# Fitting a nanobody to a charged face of a Clr5 domain

A surface that mixes positive and negative charges poses an awkward problem: a side chain that pairs with one residue may repel the next. Our target, a Clr5 domain-containing protein from Xylariales, presents such a surface, with acidic and basic residues interspersed along helices and loops. The binder is a 119-residue nanobody. Every structure and binding outcome here is a computed prediction, with no laboratory measurement behind it.

Target sequence: MGKKSKKKDRKEGKGNEGQPSQSAKASPAIVRDWEEYFRVGDMQDWQRLMDDLGFDERFNSKTQCRKALKKVWVNIHDFLAAVKVGERPYRFRSEFELAEYTRSTHKIYPRKRLKKGSPLCSLLANILS

Starting nanobody: EVQLVESGGGLVQPGGSLRLSCAASGRPVSSLRMGWFRQAPGQEREFVALIRPRGGFTDYSDSAKGRFTISRDNAKNTVYLQMNSLKPEDTGVYFCAARGRQESTKDYWGQGTQVTVSS

A model of the two together, with the target as the first chain:
């Protein structure tokens, strides 16, 4: 069989193993899945996120997007799973419902992995605030 | 309102190709999130491909990746599904769909077009 895949990014070779630091371990799958989904985070990526969340309007700035996200309650795991299969993501009716669901299912996004300016800063704040 | 009409289905041998068309009316396809779904007898409807409004980002199911391509022609207000390397497992009724407005839970669906892959 052949092919893996891997080989084309042989820059690290296999021997990189690096210095094993616990903080240098591979990111959780949900973090990698989100980063793959959101890509570089330019305005087109923001508009794609808003479209996937069910907004029908065009957004002209990231600030406009962030304001609209203030009343959006979605679980990040379920959002990404729905988008992958072309389904409409479920939006909870309230911050409380989302928090209860997230706790009972353990479908958590680690807040320490948030990047500054990310839409996750808005979406995860809805769970805690 | 959006109306969707599929065409281009038919009988084809394994390894063959078909191009499905979805002609839309009511709204420009460039403003719609549109997709293709399929349903085999006795099975649940399953996602095949989608194309998003404006920037046109696409996604595919695992079974479609590498073989199928969704595209649109804004002048003809039509979305296409090019299907290559067809397999018997691709047999089913193919539906075009468009997402409704944010405040509505309704999506718009076409009547479907039959694709049969058989040897």
């Amino acid at each position: 069989m052949g092919k893996k895949s891997k080989k084309k990014d042989r820059k690290e070779g296999k021997g990189n193993e690096g210095q094993p630091s616990q903080s240098a371990k591979a990111s959780p799958a949900i973090v990698r899945d989100w980063e793959e989904y959101f890509r570089v985070g330019d305005m087109q990526d923001w508009q794609r996120l808003m479209d996937d969340l069910g907004f029908d309007e065009r957004f002209n700035s990231k600030t406009q997007c962030r304001k609209a996200l203030k009343k959006v309650w979605v679980n990040i795991h379920d959002f990404l799973a729905a988008v992958k299969v072309g389904e409409r993501p479920y939006r909870f009716r309230s911050e409380f419902e989302l928090a209860e669901y997230t706790r009972s299912t353990h479908k958590i996004y680690p807040r320490k992995r948030l990047k500054k300016g990310s839409p996750l800063c808005s979406l995860l704040a809805n769970i805690l605030s | 309102e959006v109306q969707l009409v599929e065409s281009g289905g038919g009988l084809v041998q394994p390894g063959g190709s078909l191009r499905l068309s979805c002609a839309a009316s009511g709204r420009p396809v460039s403003s719609l999130r549109m997709g293709w779904f399929r349903q085999a007898p006795g099975q649940e409807r399953e996602f095949v491909a989608l194309i998003r409004p404006r920037g046109g980002f696409t996604d595919y199911s695992d079974s479609a990746k590498g073989r199928f391509t969704i595209s649109r022609d804004n002048a003809k207000n039509t979305v296409y599904l090019q299907m290559n390397s067809l397999k018997p497992e691709d047999t089913g009724v193919y539906f075009c769909a468009a997402r409704g407005r944010q405040e509505s839970t309704k999506d718009y669906w076409g009547q479907g077009t039959q694709v049969t892959v058989s040897s």

Numbering is sequential along each chain, rather than by an antibody scheme. Initially, binder Arg33 and Arg52 pair with target Asp52, binder Arg54 with target Asp51, and binder Asp107 with target Arg88. Each round edits the running best and is compared with it.

## CDR1, CDR3 and the edge of CDR2

Applied to the starting binder, P28T, Q102S and D107T together are predicted to be detrimental to binding. Pro28 in CDR1 has no steady contact, but in CDR3, Gln102 rests against target Gly54 and Phe55, and Asp107 pairs with target Arg88. The variant has no reliable pose. Lost packing or charge could be responsible, though the edits cannot be separated.

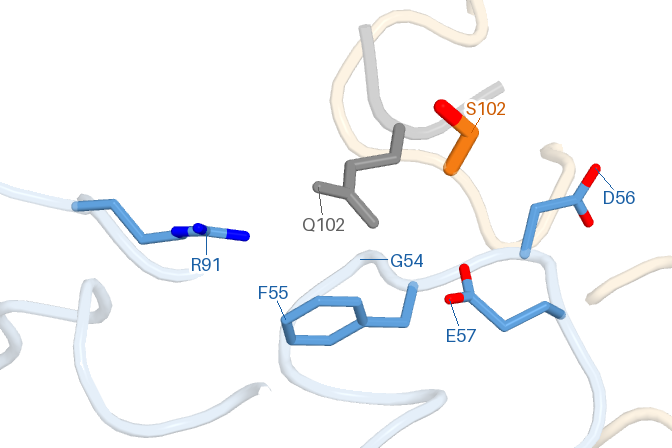
Q102S laid onto the earlier pose near target Gly54 and Phe55, with the old side chain gray, the new one orange and target residues blue. Only one of the repeated predictions is pictured each time, with dashes for its possible hydrogen bonds; some don't hold up in repeat predictions, and the text doesn't count them.

Consider D59Y, which worsens predicted binding. Asp59 in CDR2 only grazes target Val83, and with tyrosine the model cannot place the binder confidently. So light a contact does not explain the loss.

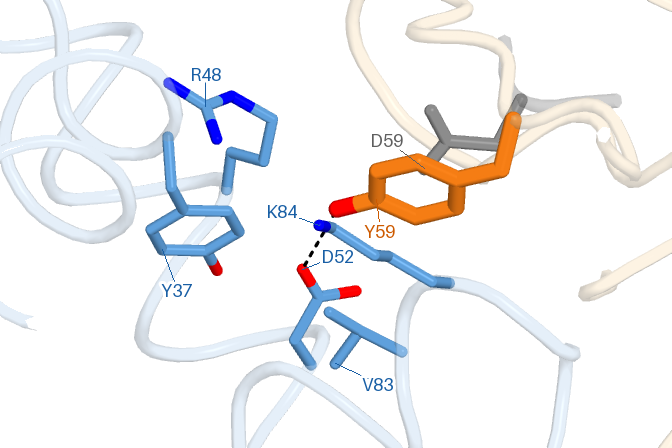
D59Y near target Val83 and Lys84.

With R33T, predicted binding improves greatly. CDR1 gives up its salt bridge to target Asp52, and Thr33 makes no steady contact. Elsewhere, binder Arg101 pairs with target Asp56, the binder's Gly100 backbone hydrogen-bonds to target Arg88, and binder Arg99 is no longer close to Arg88's like charge. Removing a long, charged side chain may let CDR3 settle better, so judge a salt bridge by its surroundings too. R33T is carried forward.

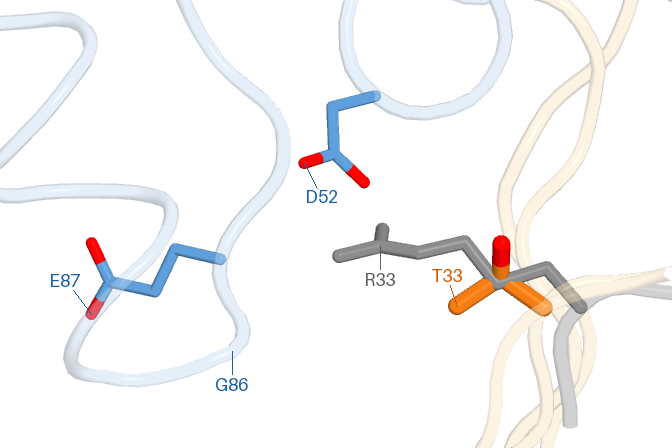
R33T with target Asp52, Gly86 and Glu87.

## The salt bridges

The predicted effect of R54K on binding is strongly unfavorable. Arg54 in CDR2 pairs with target Asp51 and lies against target Arg58, whereas the lysine variant finds no dependable pose. Charge is preserved, so arginine's reach or its flat, hydrogen-bonding guanidinium group probably matters.

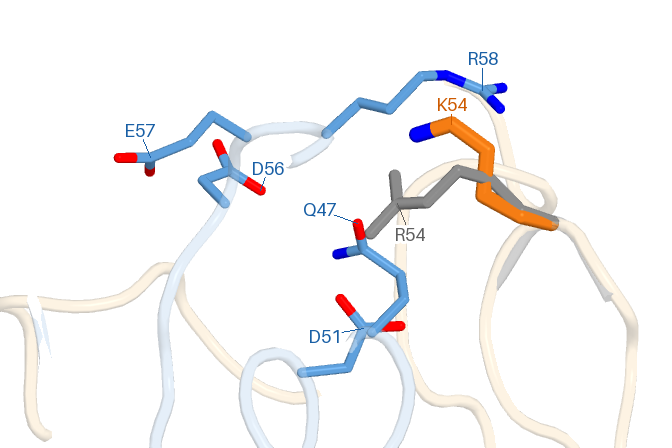
R54K laid onto the earlier pose near target Asp51 and Arg58.

As a variant of the running best, R27H with R99D and D107W is predicted to be a much weaker binder. Arg27 in CDR1 pairs with target Asp56, Arg99 hydrogen-bonds to the backbone of target Gly86, and Asp107 pairs with target Arg88. The replacements alter all these charges and leave the pose uncertain, so no single edit can be blamed.

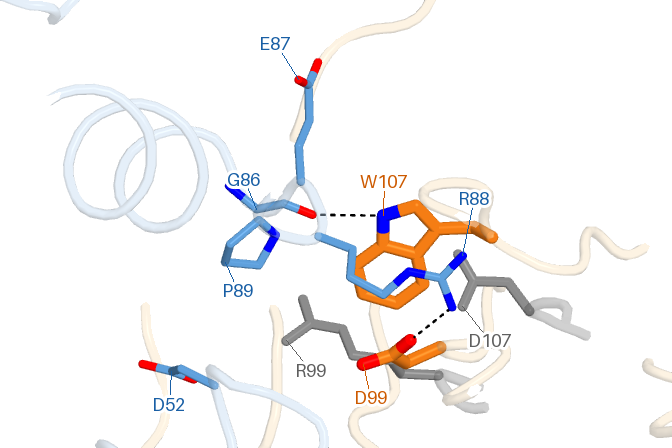
R99D and D107W near target Gly86 and Arg88.

## Along the CDR3 loop

Together, R101N, E103H and K106S stabilize the modelled complex. Asn101 trades the salt bridge to target Asp56 for a hydrogen bond, keeping both its packing there and its backbone bond to target Arg88. Position 103 still has no steady contact, position 106 still only brushes Arg88, and binder Gln102 gains packing on target Phe55. Less positive charge near Arg88 may help, but the credit is shared. All three edits are kept.

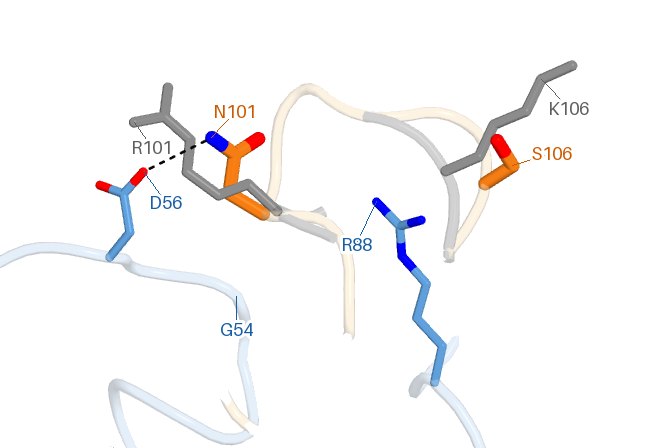
R101N and K106S with target Asp56 and Arg88.

Applied to this binder, Q102S is predicted to be highly detrimental. Gln102 packs against target Gly54 and Phe55 and hydrogen-bonds to target Arg91. Serine keeps the backbone-to-backbone bond with Gly54 and adds a side-chain bond to that backbone, but loses the packing and the Arg91 bond. It appears too short to span this patch.

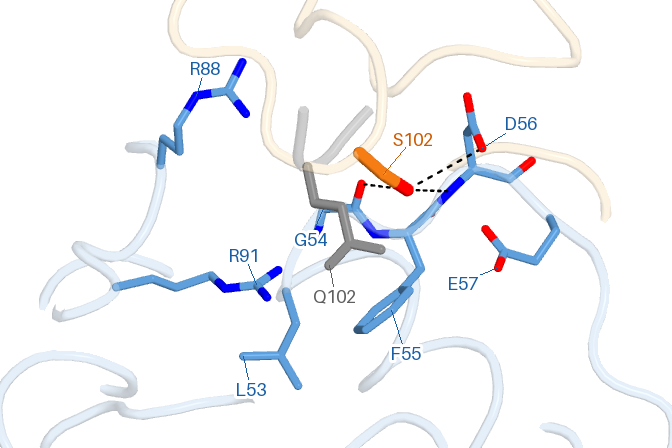
Q102S with target Gly54, Phe55 and Arg91.

Consider S104G, which weakens predicted binding. The backbone of Ser104 hydrogen-bonds to target Arg88, while Gly104 holds no steady contact. Glycine has the same backbone groups, so its extra flexibility is a plausible cause.

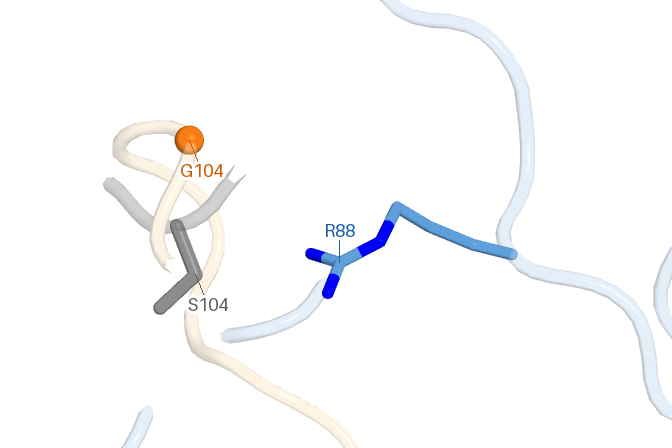
S104G beside target Arg88.

With H103E, which restores the starting residue, predicted binding deteriorates. Neither side chain steadily touches the target, and binder Gln102 even gains packing on target Arg91. The contacts do not explain this result.

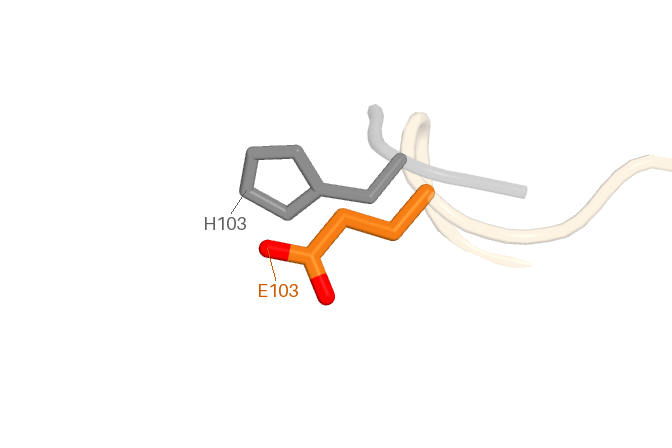
H103E, with no target residue close enough to be drawn.

## CDR2 and CDR3 across the site

The combined effect of P53Y, S104V and S106G on predicted binding is very unfavorable. Pro53 in CDR2 sits against target Asp51, Ser104 bonds through its backbone to target Arg88, and Ser106 lightly touches Arg88. No credible pose emerges. Each edit could change a loop's shape, and their effects remain entangled.

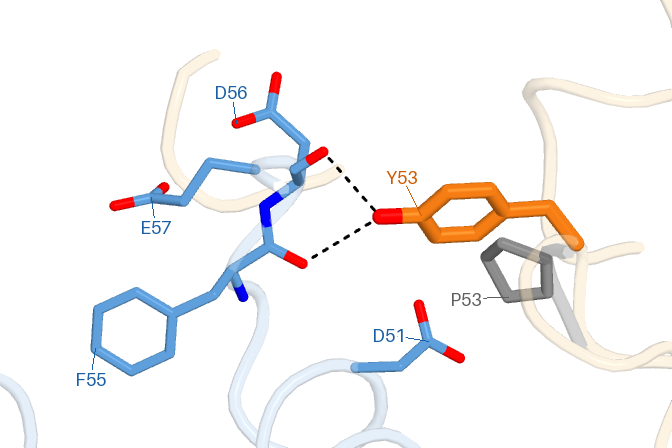
P53Y near target Asp51 and Asp56.

As a variant of the running best, R54D is expected to bind far more weakly. Arginine's salt bridge to target Asp51 and packing on target Arg58 give way to an unresolved pose. A short, negative side chain is probably a poor match for this acidic partner, and, like lysine, it lacks the guanidinium group.

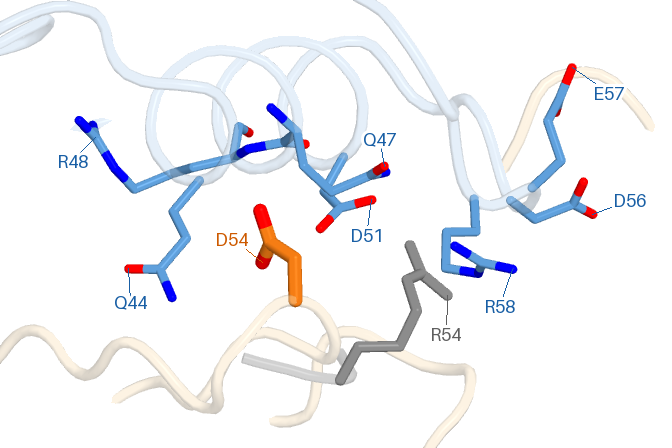
R54D laid onto the earlier pose near target Asp51, Asp56 and Arg58.

Together, R54A, G100Q and Q102W greatly destabilize the modelled complex, leaving no trustworthy pose. Alanine cannot keep the salt bridge to target Asp51, glutamine adds bulk where Gly100 skims target Arg88, and tryptophan replaces the amide that bonds to target Arg91. Losing Arg54 might suffice, so this says little about the other edits.

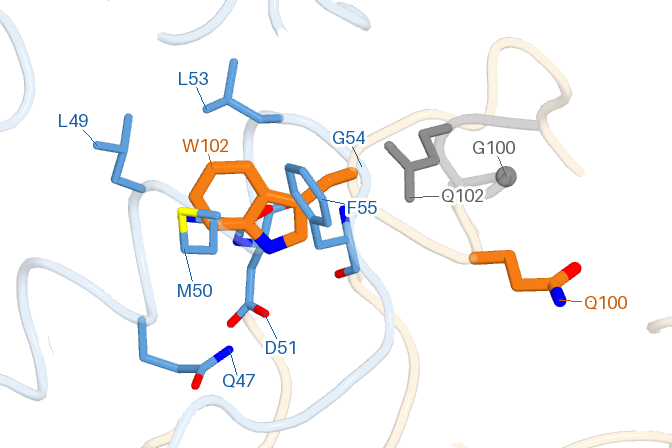
Q102W and G100Q laid onto the earlier pose near target Leu53, Gly54 and Phe55.

Applied to this binder, G55S is predicted to be beneficial. Gly55 in CDR2 has no steady contact, but Ser55 nestles against target Gln47 and Arg48 and hydrogen-bonds to target Asp51 through both side chain and backbone. Binder Arg52 gains packing on Asp51, while binder Arg54 gains packing on Gln47 and a backbone bond to Asp51. A small hydroxyl donor seems well suited to this helix's exposed carboxylate. G55S joins the running best.

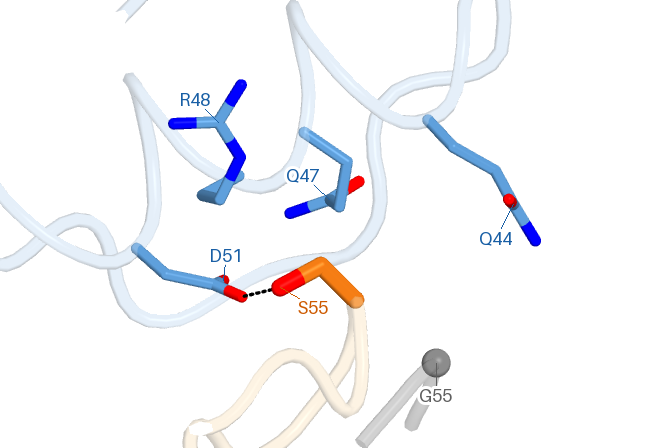
G55S with target Gln47, Arg48 and Asp51.

## CDR3 beside the target's arginines

Consider Q102S in this new background, where it worsens predicted binding. Glutamine's contacts with target Gly54, Phe55 and Arg91 are replaced by a backbone bond to target Arg88, and binder Ser106 loses its own bond to Arg88. Binder His103 gains packing on Arg91 and binder Arg54 a backbone bond to target Arg58, but these apparently cannot make up for serine's short reach.

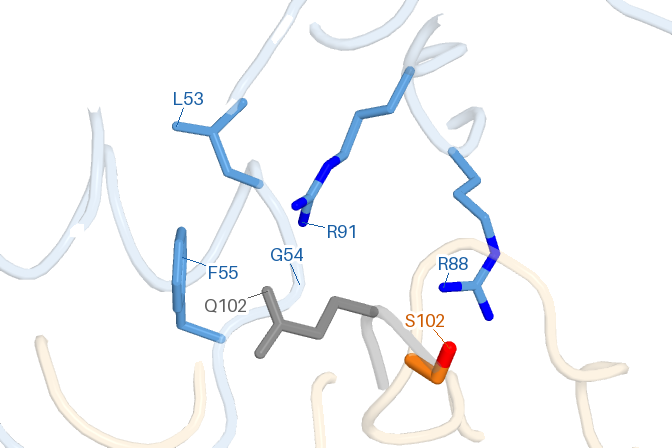
Q102S with target Gly54, Phe55, Arg88 and Arg91.

With S106Y, predicted binding deteriorates sharply. The Ser106 backbone hydrogen-bonds to target Arg88, whereas the tyrosine variant cannot be placed with confidence. Lysine was accommodated here earlier, so the trouble may be the broad, rigid ring rather than length.

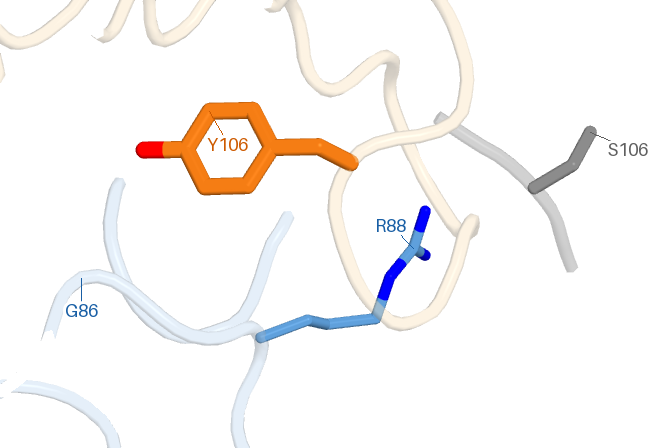
S106Y laid onto the earlier pose near target Gly86 and Arg88.

The joint effect of Q102S, H103E and S106Y on predicted binding is strongly unfavorable. The pose shifts: Ser102 and Glu103 only graze target Arg88, and Tyr106 leans on target Gly86 instead of bonding to Arg88. Gln102's contacts vanish, as do those of binder Arg27 with target Asp56, binder Phe47 with Gly86, and binder Arg52 with target Asp51. Each edit also fares worse alone, and combining them brings no rescue.

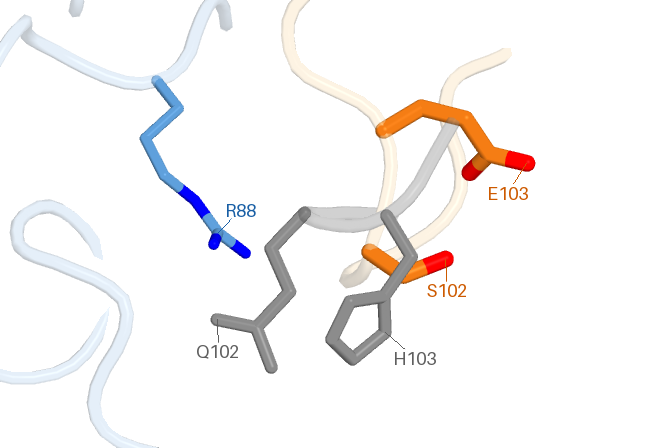
Q102S and H103E near target Arg88, with the old binder laid onto the new pose.

## What this target asks of a binder

The best design overall carries R33T, G55S, R101N, E103H and K106S. It is predicted to bind far better than the start, with a confidently modelled interface.

Final nanobody: EVQLVESGGGLVQPGGSLRLSCAASGRPVSSLTMGWFRQAPGQEREFVALIRPRSGFTDYSDSAKGRFTISRDNAKNTVYLQMNSLKPEDTGVYFCAARGNQHSTSDYWGQGTQVTVSS

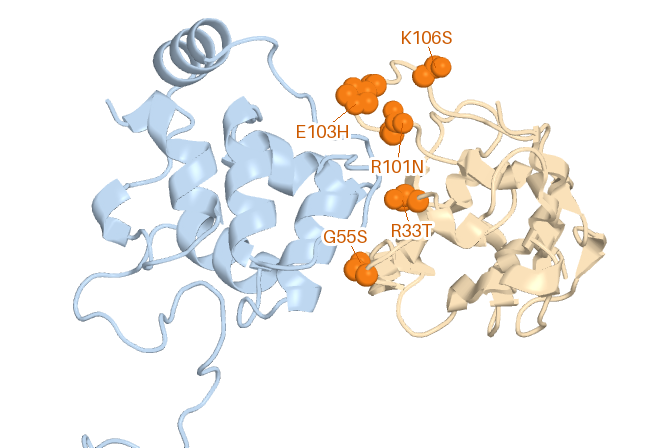
The final complex, with the target pale blue, the binder pale orange and side chains that differ from the start as orange spheres.

In CDR2, the predictions favor arginine at 54, which now pairs with target Asp56 and bonds through its backbone to target Asp51, and a small hydrogen-bonding serine at 55. Binder Arg52 pairs with target Asp52, while binder Phe57 covers target Gln44 and Arg48, and framework Phe47 covers target Val85 and Gly86. These three are never varied. Binder Arg27 also pairs with Asp56, and Pro53 rests on Asp51, though neither is tested alone.

In CDR3, the predictions favor glutamine's long, polar side chain at 102, spanning target Gly54, Phe55 and Arg91, and histidine over glutamate at 103. Target Arg88 is held by the backbones of binder Asn101, Ser104 and Ser106, by packing from Arg99, and by Asp107's charge.

The predictions argue against arginine at 33, lysine or aspartate at 54, serine at 102, glycine at 104, and tyrosine at 59 or 106. Overall, they favor well-placed charges and closely fitting loops over simply having more salt bridges.